# Fitting a helical minibinder to ribosomal protein bL21

How can helices fit a surface made mostly of strands, where oily side chains lie beside charged groups and exposed backbone? The oily groups favor burial, while the polar ones need partners when they lose their water. This is the problem that bL21, a protein of the bacterial large ribosomal subunit, poses to an 85-residue minibinder.

Target sequence: MFAIIEVGGKQYRVTKSDTIEVEKLKVDSDKEIVLDKVLLFCAEKEVKIGQPYLKEVKVIAQVLGQFKAKKVISFKYRRRKASHSKVGHRQQLTRLKIKEIKSG

Starting binder: GLEEDRRYYRRIIRSLRELARRVKSKEVKRLANRLIRVVERAFRKRADVDYRKIDLNVDALADLKTPEMRLKILRFLVREVRAAQ

This is the structural model for those sequences.
Amino acid sequence: MFAIIEVGGKQYRVTKSDTIEVEKLKVDSDKEIVLDKVLLFCAEKEVKIGQPYLKEVKVIAQVLGQFKAKKVISFKYRRRKASHSKVGHRQQLTRLKIKEIKSG
Amino acid sequence: GLEEDRRYYRRIIRSLRELARRVKSKEVKRLANRLIRVVERAFRKRADVDYRKIDLNVDALADLKTPEMRLKILRFLVREVRAAQ
């Protein structure tokens, strides 16, 4: 059993107990949230496909925390005979644990 | 970008070819090959296809229990790619 969900314009394949890292959401840690943009749901013998979303499917997730991803060196350094500075860029992420996928 | 799209495109084609080789269902095999042709055409024509989304659905095909479930997703993907052209 799994779902494909959309969060922050990106899609994720999820199952119960998965941990995913999505673009930062303005939510408090330790809260449960509902991810309601579900594109596809697959149970043992059933597939439901959203047009574009399945309103009957809900994905319950617990917010584990906010963090920054590993540094990515920016193009500013690569372009520069005139500048030797490196610009570190770290994408802000929210870590979610998938608690339950409800259909119906 | 184009580089990211090309990466997903290559993964899609590789995954579908592998699926077509391994499955017993003739109908799944035929539809997987059809999706390959549709995706290749879309990529050549620079169609506005969300290759990351297509890749996620193609990757899921290996984990499905029945040919019928695979066919449902494959039919959906053919339609999605065609609609983007």

At the start, binder helix 3 meets target F2, Q11 and R13, while helix 4 lies against target L40, E44, K45, V47 and I49. However plausible, all structures and binding effects here are computed, not measured. Each design carries replacements in the binder and is compared with the reference, the best design so far.

## Helix 3 and its flanking loops

Q: What happens with L56->R and A60->V, both in helix 3?

A: The predicted effect is negative. R56 adds a hydrogen bond to target Q11 and reaches target I4 and L39, while V60 trades target R13 for L40. However, binder R52 shifts its backbone partner from target Q11 to G9, and binder L64 and I73 lose target F2 and L40, respectively. The larger side chains may displace their neighbors.

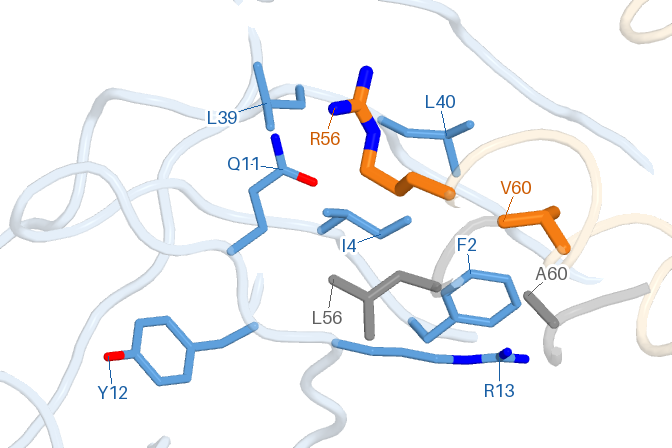
L56->R and A60->V, with old side chains gray, new ones orange, and target residues including F2, Q11 and L40 blue. The close-ups each come from a single predicted structure, whose polar contacts are dashed; the text follows the consensus of the predictions, so the two can differ.

Q: How does L56->A fare alongside F76->Y in helix 4?

A: The modelled interface deteriorates sharply, and the binder cannot be placed reliably. Alanine shortens the side chain that met target Q11, and tyrosine adds a hydroxyl to the ring that met target I49. Either could be responsible.

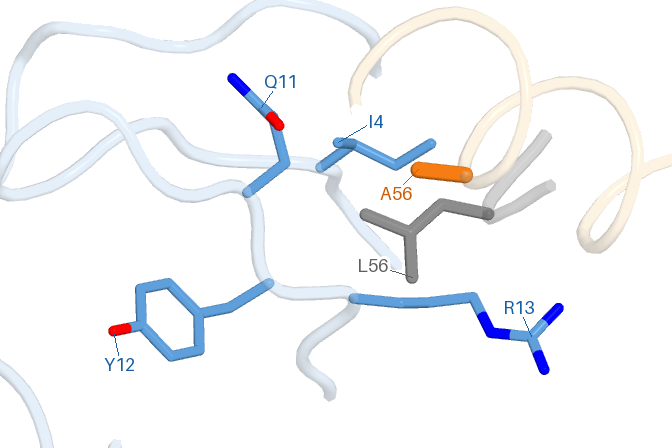
L56->A beside target I4, Q11, Y12 and R13.

Q: What follows from the loop replacements D50->Y and K65->A?

A: This design badly underperforms in silico. In the reference, D50 grazes target Q11 and K65 rests against target E44. A bulky ring or a lost positive charge might upset those margins, but there is no dependable bound structure to say which.

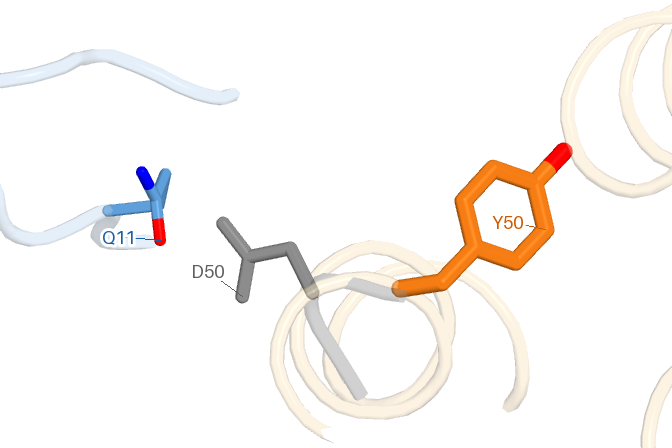
D50->Y near target Q11, overlaid on the reference pose.

Q: What do D59->E and A60->G do in helix 3?

A: The predicted effect is strongly negative, and the binding arrangement becomes uncertain. In the reference, D59 forms a salt bridge with target R13, and A60 sits against target F2 and R13. Glutamate lengthens the acid's reach, while glycine removes a methyl group and tends to loosen helices; both could contribute.

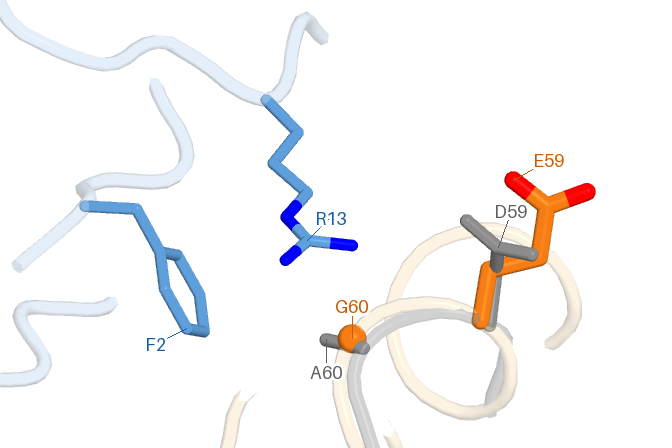
D59->E and A60->G near target F2 and R13, overlaid on the reference pose.

Q: What about D50->N alone, in the loop before helix 3?

A: The modelled interaction gets much stronger, and this design becomes the reference. Where aspartate only brushes target Q11, asparagine forms a hydrogen bond with it. The two are similar in size, so the gain probably comes from removing a charge or from offering an amide, which can donate hydrogen bonds as well as accept them.

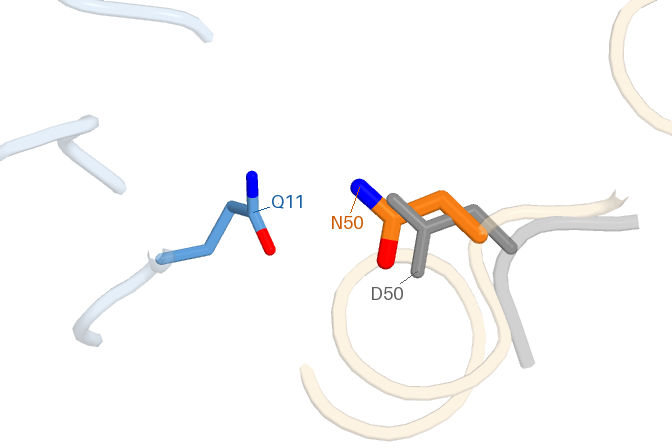
D50->N beside target Q11.

## Around target Q11

Q: With N50 in place, what comes of R52->Q in helix 3 and F76->H?

A: The modelled interaction gets weaker. Q52 keeps the hydrogen bond to the backbone of target Q11, and H76 still meets target I49, so the contacts do not explain the decline. Histidine may be too polar a partner for isoleucine, or arginine's charge may matter.

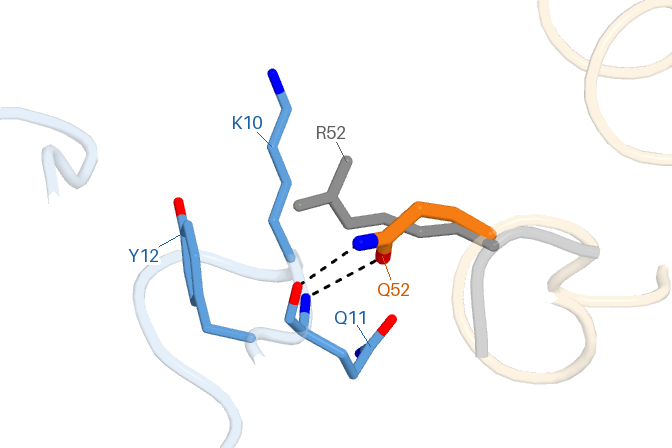
R52->Q beside target K10, Q11 and Y12.

Q: How do L56->T and F76->M compare with the reference?

A: The predicted effect is neutral, and the reference stays. L56 in this reference touches target I4, Q11 and Y12; threonine keeps the first two, and M76 still covers target I49. Binder N50 loses its hydrogen bond, but K53 and D59 gain backbone hydrogen bonds with target Q11 and R13, perhaps in compensation.

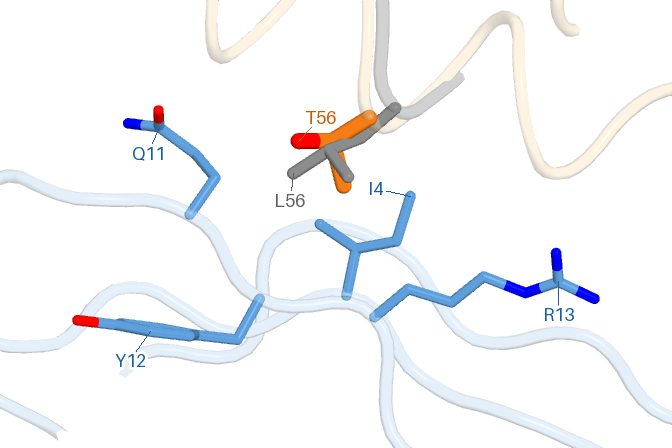
L56->T among target I4, Q11, Y12 and R13.

Q: What results from K53->V and L56->Y, about a helical turn apart?

A: The modelled interface deteriorates greatly. K53 lies against target Q11 and L39, whereas valine finds no lasting partner. Y56 touches those two residues but abandons target I4 and Y12, and binder I73 loses target L40. The ring apparently does not fit where leucine does, though its effect cannot be separated from valine's.

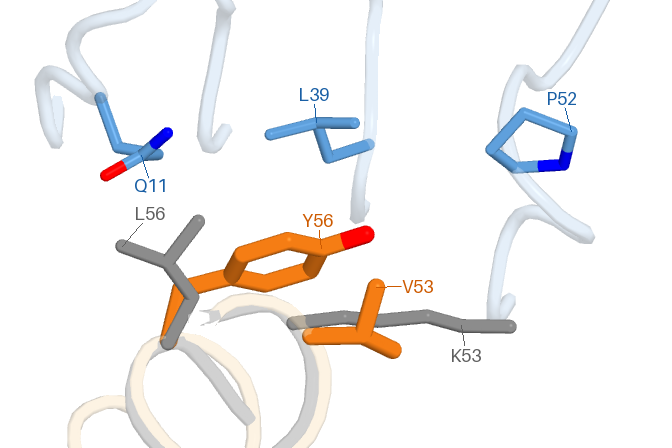
K53->V and L56->Y near target Q11, L39 and P52, with the old binder overlaid on the new pose.

Q: And R52->H with L56->I?

A: The pair underperforms in silico. I56 retains leucine's partners and adds target R13, but H52 merely rests on target Q11 without bonding to its backbone. Binder N50 also loses its hydrogen bond, and K53 and K72 lose some packing. These losses plausibly outweigh the added contact.

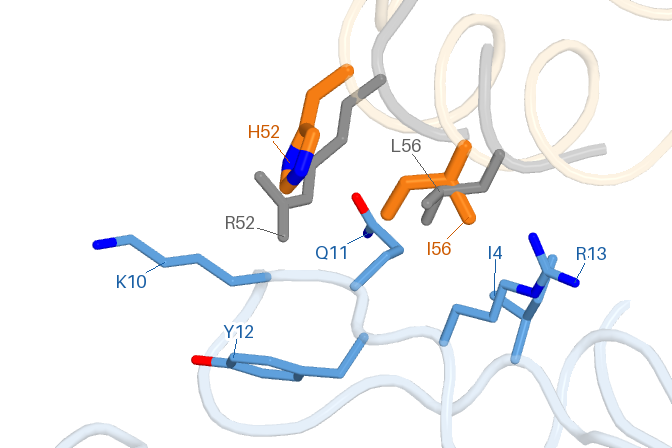
R52->H and L56->I beside target I4 and K10 through R13.

Q: What is the effect of N50->H with L56->F?

A: The predicted effect is heavily negative, with no trustworthy placement of the binder. Rings replace both the amide that bonds to target Q11 and the leucine that fits against target I4, Q11 and Y12. Crowding is a possible cause.

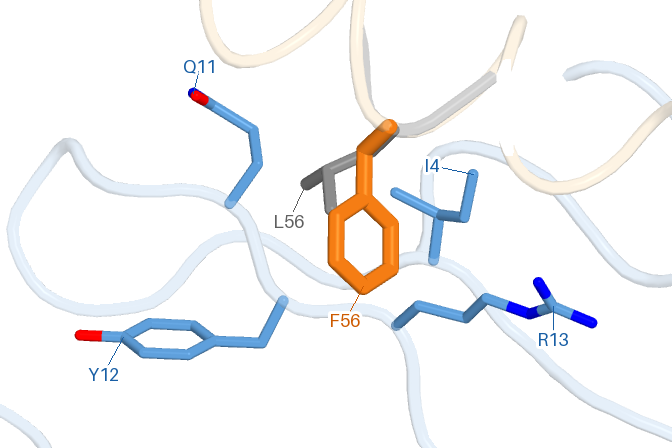
L56->F near target I4, Q11, Y12 and R13, overlaid on the reference pose.

## The nonpolar face and its borders

Q: How does the binder respond to N57->W in helix 3 and V78->I in helix 4?

A: The modelled interface improves, and both replacements enter the reference. N57 scarcely reaches target I4 and L40, whereas W57 covers target I4, L39, L40 and I49 and hydrogen-bonds to target Q11, although binder N50 loses its own bond there. Position 78 has no persistent target contact before or after. Burial of this oily patch is an appealing explanation, but a contribution from I78 cannot be excluded.

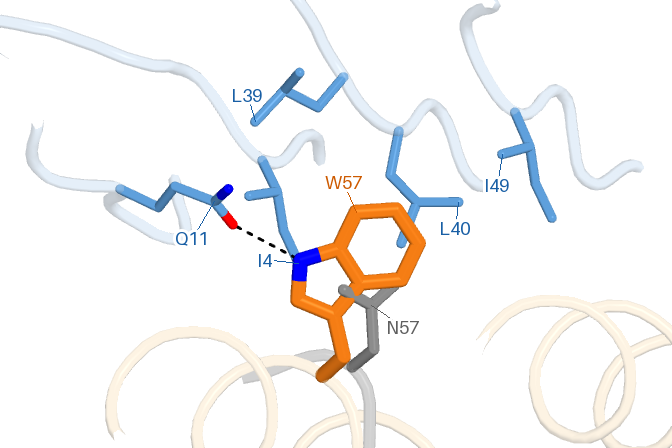
N57->W among target I4, Q11, L39, L40 and I49.

Q: What does K65->S do by itself, in the loop between helices 3 and 4?

A: The modelled interaction is essentially unchanged, so the reference stays. Lysine only skims target E44, while serine hydrogen-bonds to its backbone. Such a bond may do little more than replace one with water.

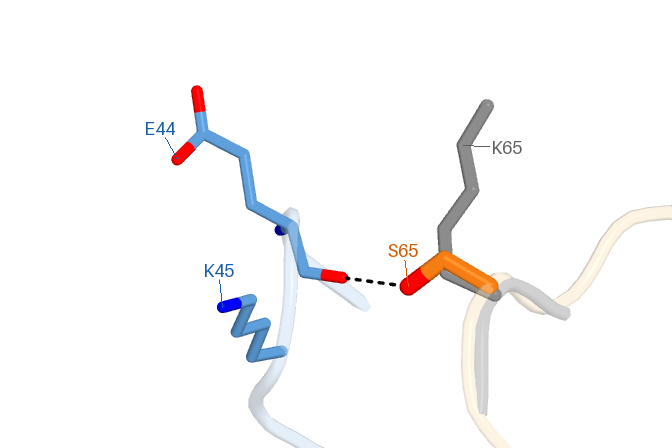
K65->S beside target E44 and K45.

Q: What happens in helix 4 with M69->L and F76->Y?

A: The modelled interaction gets weaker. L69 keeps target K45 and V47 but exchanges target E44 for E46, and Y76 stays on target I49. These small shifts offer no clear explanation; methionine's flexibility or phenylalanine's lack of a hydroxyl may suit the surface better.

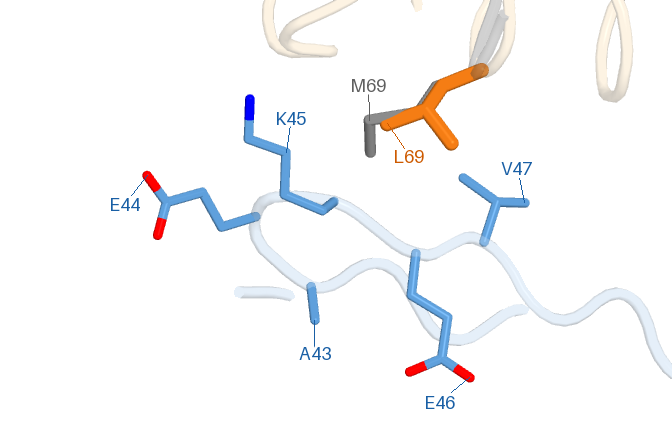
M69->L along target A43 through V47.

Q: How does L56->F fare when paired with A60->M?

A: It underperforms in silico by a wide margin. F56 keeps leucine's partners, and M60 leaves target R13 to reach target I4 and L40. Meanwhile, binder W57 loses target I4, and binder R52 loses both target K10 and its bond to the Q11 backbone. The added bulk may compete with W57 and push the helix off the strand.

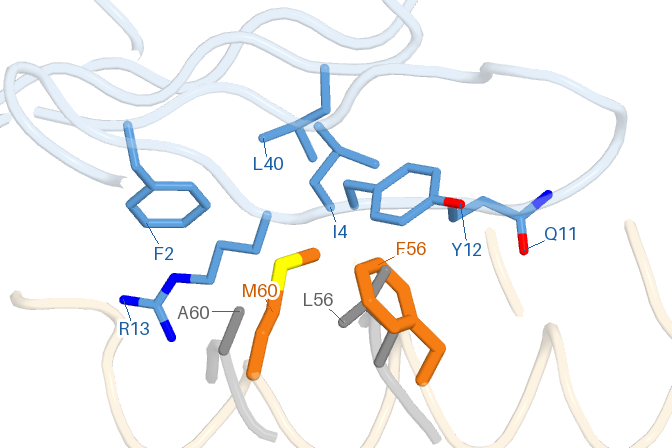
L56->F and A60->M among target residues including F2, I4, Q11 and L40.

Q: What if W57->F accompanies K65->S?

A: This design outperforms the reference in silico and takes its place. F57 holds target I4, L39 and L40, giving up target I49 and the hydrogen bond to target Q11. S65 bonds to the backbone of target E44, and binder K53 regains target L39, though packing around target R13 thins. Since serine alone makes little difference, phenylalanine probably supplies the gain, perhaps because its smaller ring fits more easily.

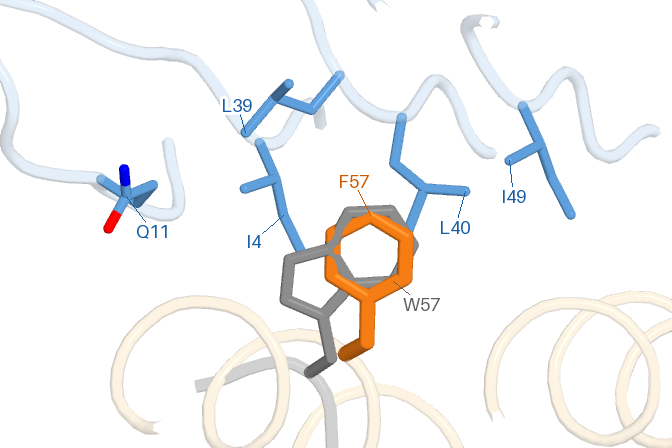
W57->F among target I4, Q11, L39, L40 and I49.

Q: What comes of A60->E and D63->W, toward the end of helix 3?

A: The modelled interface deteriorates severely. E60 gains a salt bridge with target R13, but the one from D63 disappears and W63 finds no stable partner. Binder L64 also loses target F2 and C42. Moving the acid may put charge too near nonpolar surface, while the tryptophan brings no packing in return.

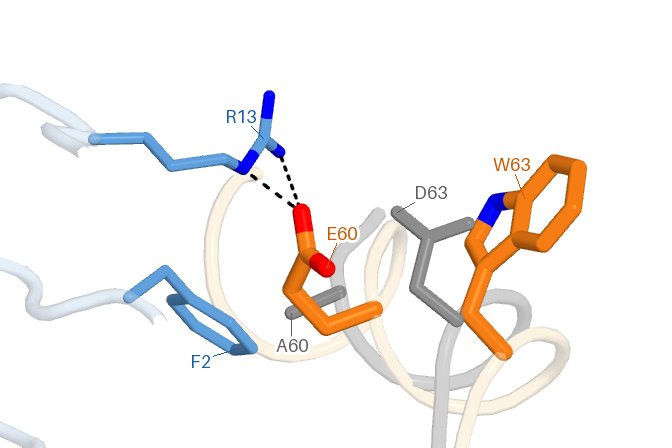
A60->E and D63->W beside target F2 and R13.

Q: How do F57->I in helix 3 and K72->R in helix 4 perform?

A: The modelled interaction gets much weaker. I57 touches only target I4, leaving L39 and L40, and binder L56 loses target I4. R72 keeps the hydrogen bond to the backbone of target V47 but lacks lysine's packing against target V47 and I49. Poorer nonpolar coverage by either helix, or both, could account for the result.

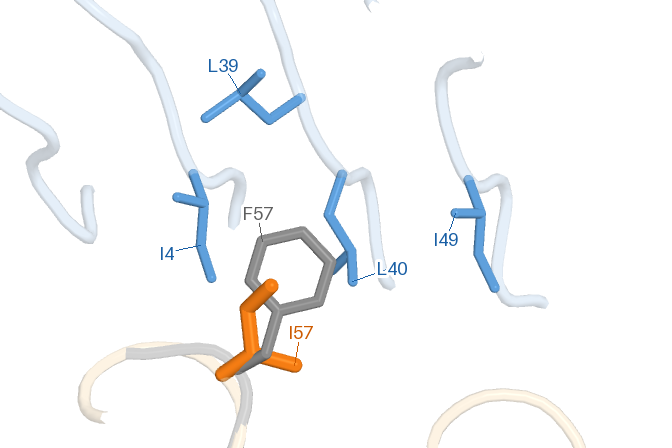
F57->I near target I4, L39, L40 and I49.

## The whole interface

The best design carries D50->N, N57->F (by way of tryptophan), K65->S and V78->I, and it far outperforms the starting binder in silico.

Final binder: GLEEDRRYYRRIIRSLRELARRVKSKEVKRLANRLIRVVERAFRKRADVNYRKIDLFVDALADLSTPEMRLKILRFLIREVRAAQ

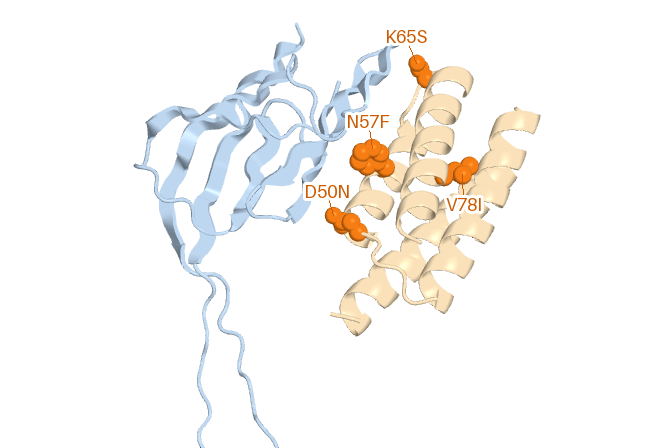
The final complex, with the target pale blue, the binder pale orange and side chains that differ from the start as orange spheres.

The predictions favor an aromatic side chain at binder position 57, preferably phenylalanine, over target I4, L39 and L40. They also favor asparagine over aspartate at position 50, although its hydrogen bond to target Q11 does not survive in the final model.

Around these, the favored binder keeps R52 and K72 bonded to the backbone of target Q11 and V47, K53 against target Q11 and L39, and the acids D59 and D63 paired with target R13. A medium-sized L56 fits beside target I4, and a small A60 joins L64 at target F2. The nonpolar M69, I73 and F76 cover target L40, V47 and I49. Neither S65 nor I78 has a demonstrated benefit of its own.

The predictions discourage aromatic rings at binder position 56, glycine or larger residues at 60, more polar rings at 76, and moving the acid from 63 to 60, though each warning rests on paired replacements. Overall, they favor covering the target's oily patch without dislodging neighboring contacts, since an extra hydrogen bond or salt bridge does not reliably strengthen the modelled interaction.